The site offered by the HPr-like protein Crh, from Bacillaceae, poses a problem of charge and shape. It is mostly β-strand, with acidic side chains set around a small hydrophobic patch, the chain's N-terminus at one side and a helix nearby. A binder has to compensate the polar groups it covers while finding enough nonpolar surface to hold. Ours is a 124-residue nanobody, numbered sequentially along the chain, as is the target, with no antibody numbering scheme. Every structure and every effect on binding here comes from computation, not experiment.

The target: MVEKTVVVGVEPGLQASAAAGFVQKANSFAAEIFLEKNNRRVNAKSIMGLLSLAVASGETVTLIGDGADDQAGIDALTAFLTEPTKV

The starting nanobody: QVQLQESGGGLEQAGDSLRLSCAASGLTVSTNSMGWFRQAPGKEREFVAYIFRFGGTPYYTNSVKGRFTISRDNAKNTVYLQMNSLKPEDTAVYYCARITTWSSSRLEYEVDYWGQGTQVTVSS

In the starting model, the target's E3 is the hub, met by the binder's S33 in CDR1, Y50, F52 and R53 in CDR2, and W102 in CDR3. CDR3 also pairs its backbone with the target's first strand and reaches the helix, where the binder's R106 forms a salt bridge with the target's D75. Each step edits the best design so far, which I call the template.

The first step, I99P/S103G in CDR3, likely makes the nanobody a much looser binder than the template. I99 has no steady target contact, while S103 hydrogen-bonds to the target's Q71. The variant has no reliable pose to inspect, but glycine removes that hydroxyl and proline constrains the backbone, so either could unsettle the loop.

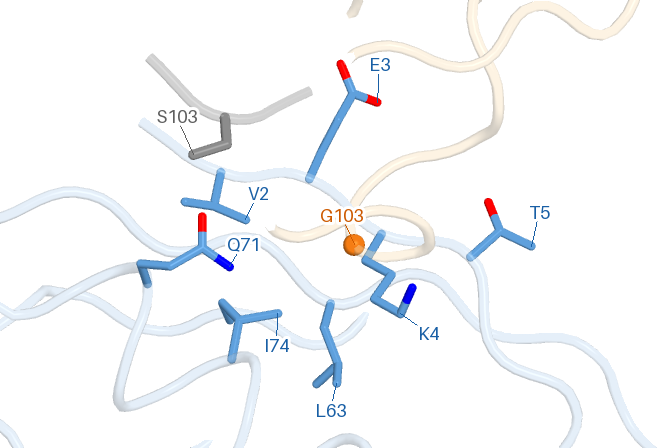
S103G near the target's E3, K4, T5 and Q71, with the variant laid onto the earlier pose; old side chains are gray, new ones orange and target residues blue. Here and below, any dashes link polar atoms that lie close in one sampled model; only those that persist from model to model count as bonds in the text.

For the W102L variant, the predicted strength of binding shrinks sharply. The tryptophan lies against the target's M1 and E3 and makes a main-chain hydrogen bond with E3. With leucine the complex is not confidently placed; in these surroundings, the smaller side chain may give too little support.

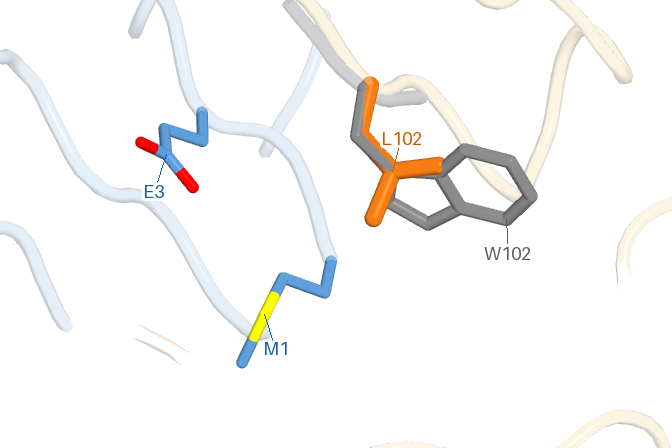
W102L beside the target's M1 and E3.

For modelled binding, S33L/W102M is strongly detrimental. Leucine cannot reproduce the hydrogen bond from S33 to the target's E3, and methionine replaces the rigid ring over M1 with a flexible chain. No dependable pose emerges, and the two effects cannot be separated.

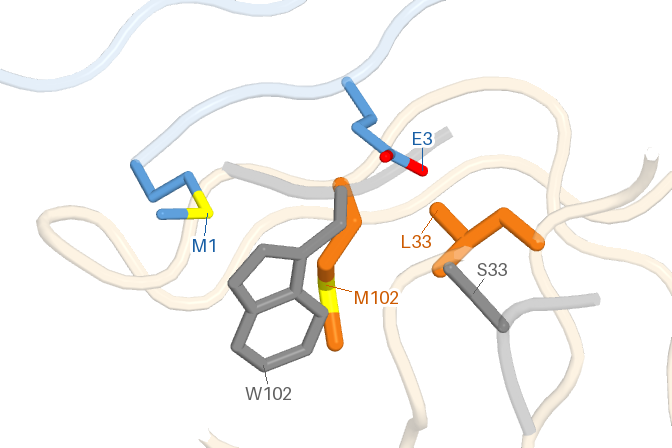
W102M and S33L with the target's M1 and E3.

With F52W/S104V on the binder, predicted binding is far down against the template. F52 nestles among the target's M1, E3 and I64, and S104 hydrogen-bonds to the backbone of M1. The variant's placement is uncertain. The larger ring might crowd that site, or the branched valine might disturb the strand pairing.

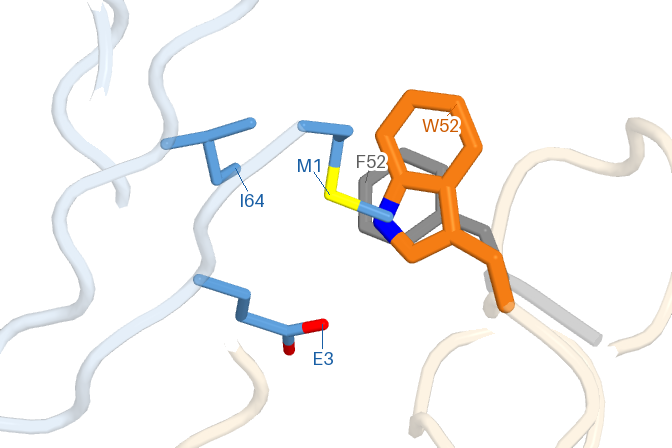
F52W among the target's M1, E3 and I64.

Introducing S104Y/S105N greatly lowers the computed affinity. Both lie in CDR3, where S104 holds the target's M1 and S105 only grazes D70 and Q71. The model settles on no pose, so the contacts cannot tell us which edit is at fault.

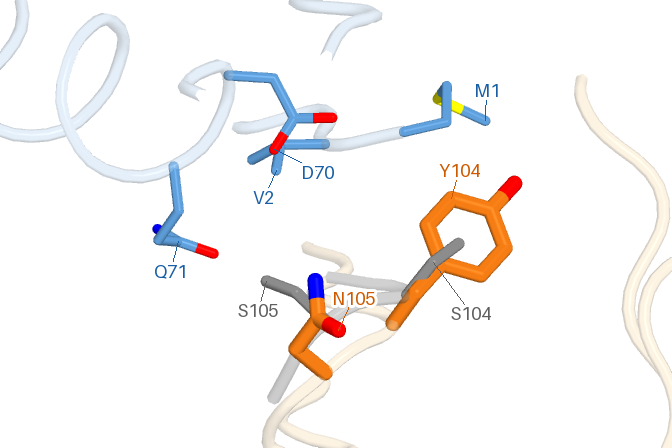
S104Y/S105N laid onto the earlier pose, near the target's M1, V2, D70 and Q71.

R53N likely loosens binding a great deal. The CDR2 arginine forms salt bridges with the target's E3 and E36, whereas asparagine is shorter and neutral. There is no trustworthy pose for the variant, but I infer that these carboxylates need a long, positively charged partner.

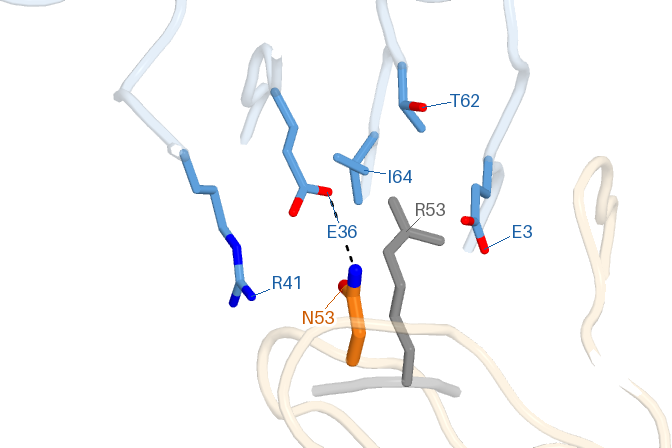
R53N with the target's E3, E36 and R41.

For Y50Q/F54L, the expected strength of binding falls steeply. Y50 rests on the target's M1 and hydrogen-bonds to E3, while F54 lies against E36 and R41. Stripping both rings from CDR2 leaves no convincing pose, perhaps through loss of flat packing surface. The starting design remains the template.

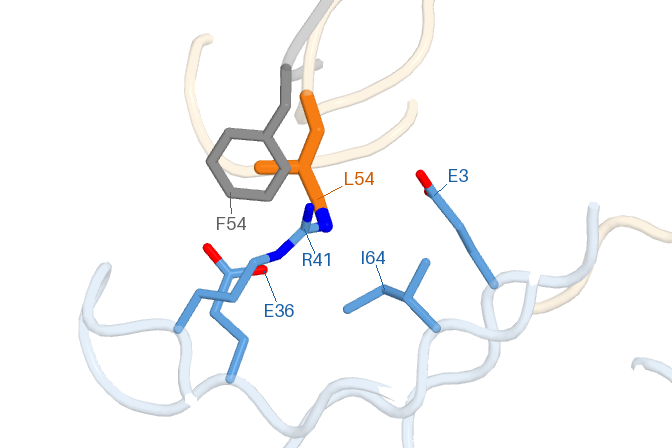
F54L near the target's E3, E36, R41 and I64.

F52H/G55R is predicted to benefit binding. Histidine keeps the old phenylalanine's contact with the target's M1, gives up I64, and hydrogen-bonds to E3 instead of merely leaning on it. Where glycine made no steady contact, R55 lies against M1 and forms salt bridges with E32 and D66.

The neighbours adjust too: the binder's F54 shifts from the target's E36 onto F34 and I64, while T31 loses its contact with N39 and Y50 its packing on M1. Both edits suit an acidic surface, though neither can claim the gain alone. This becomes the template.

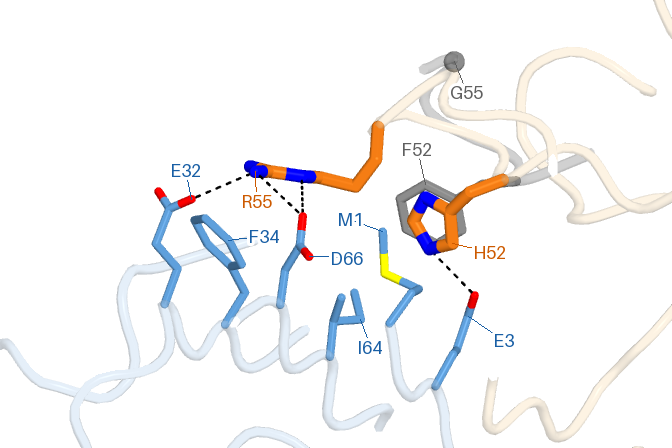
F52H/G55R with the target's M1, E3, E32, F34, I64 and D66.

With T101D in CDR3, computed binding is up against the template. Threonine only brushes the target's E3, but aspartate lies against K4 and hydrogen-bonds to both the backbone and side chain of T5. A carboxylate is a good acceptor, and the neighbouring lysine probably makes its charge welcome on this otherwise acidic site. The edit is carried forward.

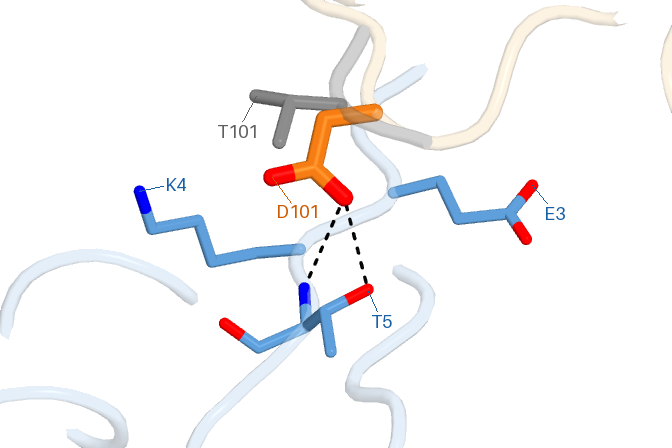
T101D alongside the target's E3, K4 and T5.

Introducing S33I/Y59L lowers the predicted affinity markedly. In this template S33 scarcely reaches the target's E3, and isoleucine now presses against it. Y59 rests on M1 and hydrogen-bonds to its backbone, while leucine makes no steady contact. The binder's F54 also leaves I64, and R55 loses M1 and D66. A hydrophobic group beside a carboxylate seems poor compensation for the tyrosine.

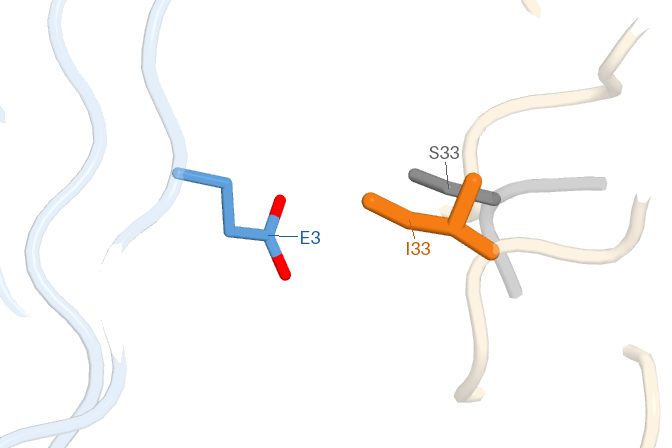
S33I next to the target's E3.

S104R likely makes for a far looser binder than the template. Arginine retains the main-chain pairing with the target's M1 but lacks the serine's additional hydrogen bond to that backbone, and the binder's R55 comes off M1. In this setting, the long side chain appears to offer nothing in return.

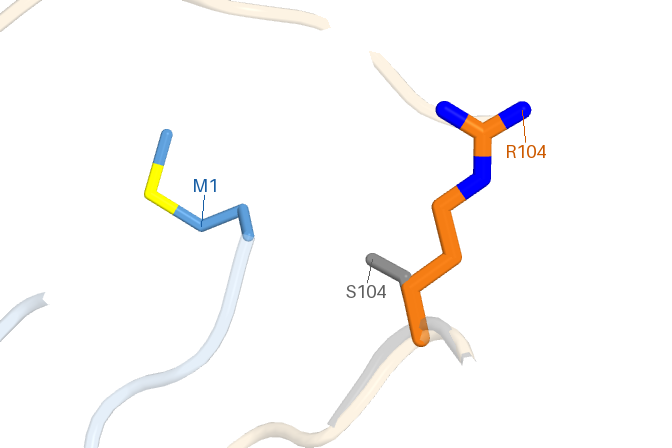
S104R beside the target's M1.

For the F54R/D101N variant, modelled binding weakens substantially. R54 gains a salt bridge with the target's E36 but abandons the ring's packing on F34, R41 and I64. N101 keeps the hydrogen bond to the backbone of T5, losing its side chain and K4. The binder's R55 leaves M1, which T57 now touches, and replaces R53 as the positive charge close to the target's R41. The new ion pair apparently cannot cover these losses.

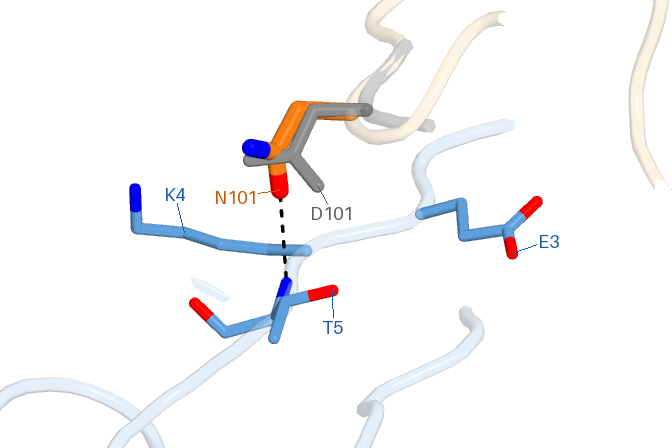
D101N with the target's E3, K4 and T5.

W102L, now made on the template carrying H52, R55 and D101, is strongly detrimental to predicted binding. The tryptophan here covers the target's M1 and pairs its backbone with E3. As before, leucine yields no reliable pose, so those earlier gains do not make up for the ring.

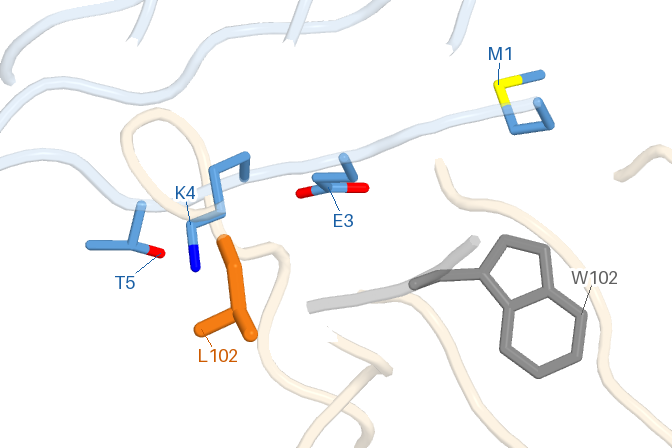
W102L laid onto the earlier pose, near the target's M1, E3, K4 and T5.

With W102L/S104R on the binder, predicted binding is up against the template. L102 keeps the main-chain bond to the target's E3 and contacts V2 as well as M1, R104 stays paired with the M1 backbone, and the binder's D101 settles against T5. Meanwhile the binder's F54 loses I64, and R55 loses M1 and D66.

Each edit alone does badly on this same template, so the gain belongs to the combination. Perhaps removing the bulky ring lets the loop accommodate arginine, although the contacts do not really explain the reversal. The pair joins the template.

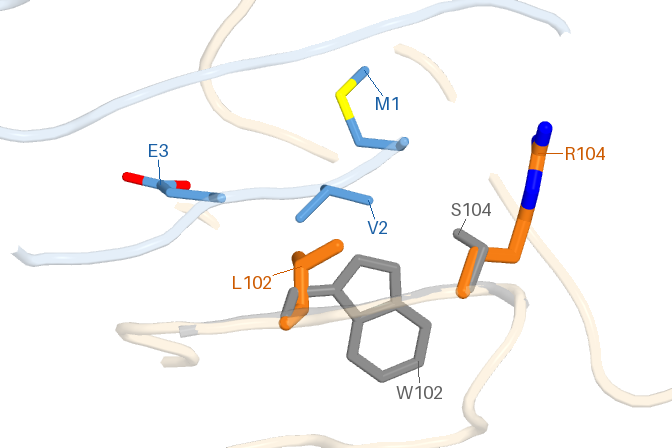
W102L/S104R against the target's M1, V2 and E3.

Introducing R53K/S103N sharply reduces the computed affinity, conservative as it looks. Lysine still bridges the target's E3 and E36, and asparagine still hydrogen-bonds to Q71. The visible loss lies elsewhere, in the salt bridge from the binder's R106 to the target's D75. That may contribute, but I cannot assign it to either edit.

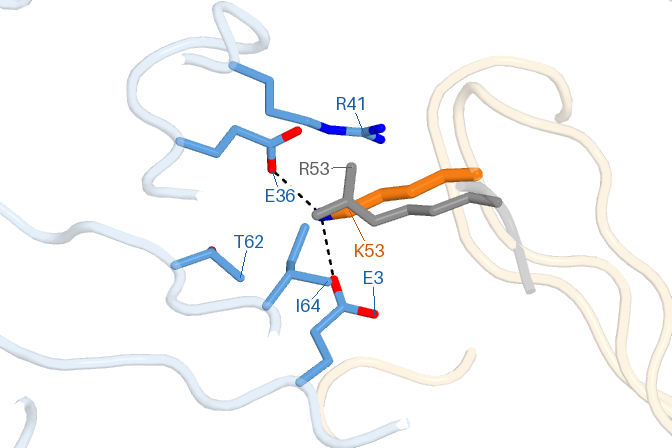
R53K with the target's E3, E36 and R41.

F54W/D101T likely leaves the nanobody much more loosely bound. F54 sits on the target's F34 and R41, and D101 engages K4 and T5. No confident complex results. Returning to threonine undoes an edit that helped on its own, so the loss need not mean that tryptophan is too large.

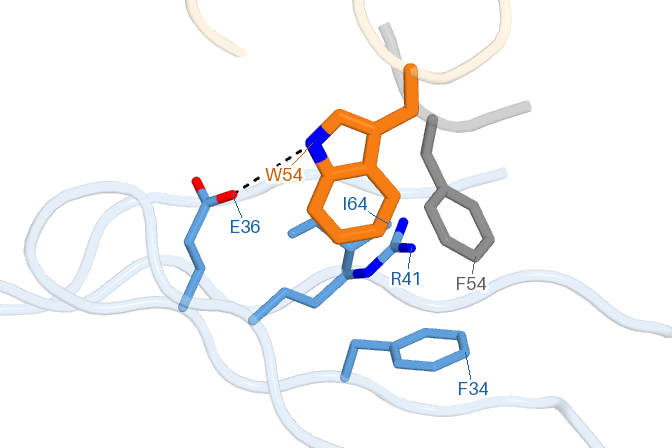
F54W among the target's F34, E36, R41 and I64.

For R53N on the current template, the expected strength of binding drops heavily. Asparagine removes the like-charge approach to the target's R41 and hydrogen-bonds to it instead, while the binder's S33 and L102 pick up contacts with E3. But the salt bridges to E3 and E36 are gone, and they seem to be worth much more than relief of that repulsion.

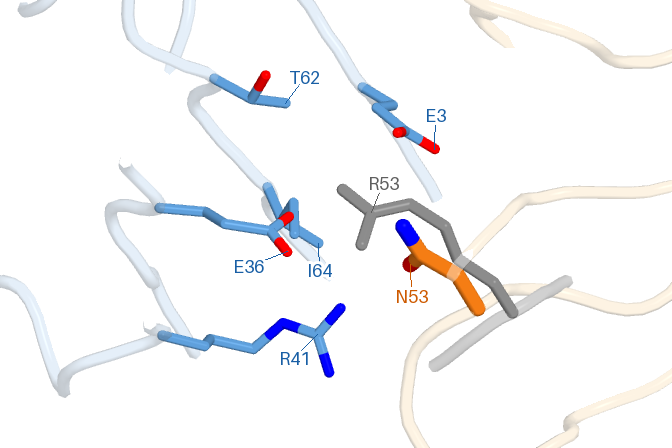
R53N near the target's E3, E36 and R41.

The best design overall is therefore F52H/G55R/T101D/W102L/S104R. It is predicted to bind far better than the start, with moderate confidence in the modelled interface.

Its sequence: QVQLQESGGGLEQAGDSLRLSCAASGLTVSTNSMGWFRQAPGKEREFVAYIHRFRGTPYYTNSVKGRFTISRDNAKNTVYLQMNSLKPEDTAVYYCARITDLSRSRLEYEVDYWGQGTQVTVSS

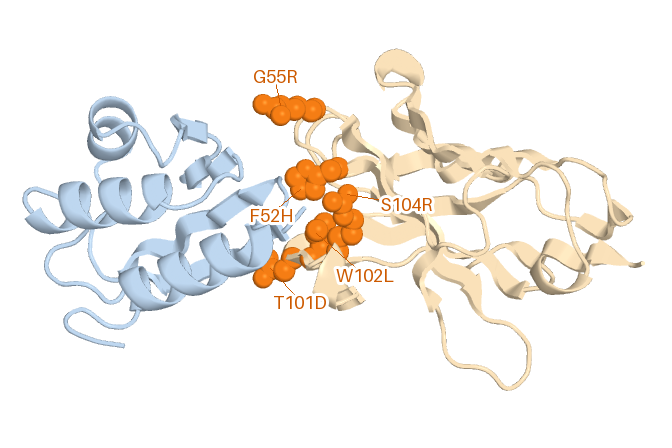
The final complex, with the target pale blue, the binder pale orange and side chains that differ from the start as orange spheres.

What the predictions favor against Crh is a CDR2 that answers the acidic face and a CDR3 that follows the first strand. In CDR2, that means arginine at 53 for the target's E3 and E36, and phenylalanine at 54 on F34 and R41. Histidine at 52, hydrogen-bonding to E3, is favored together with arginine at 55, reaching E32. In CDR3, it means aspartate at 101 for the target's K4 and T5, and main-chain pairing from 102 and 104 to E3 and M1, with leucine and arginine preferred there only as a pair. Serine at 103 and arginine at 106 hold the helix at Q71 and D75.

The models argue against neutralizing the binder's position 53 or making either half of the 102/104 pair alone. More tentatively, since these edits never came singly, they discourage hydrophobic side chains at 33, replacing the rings at 50, 54 and 59, and removing the charge at 101.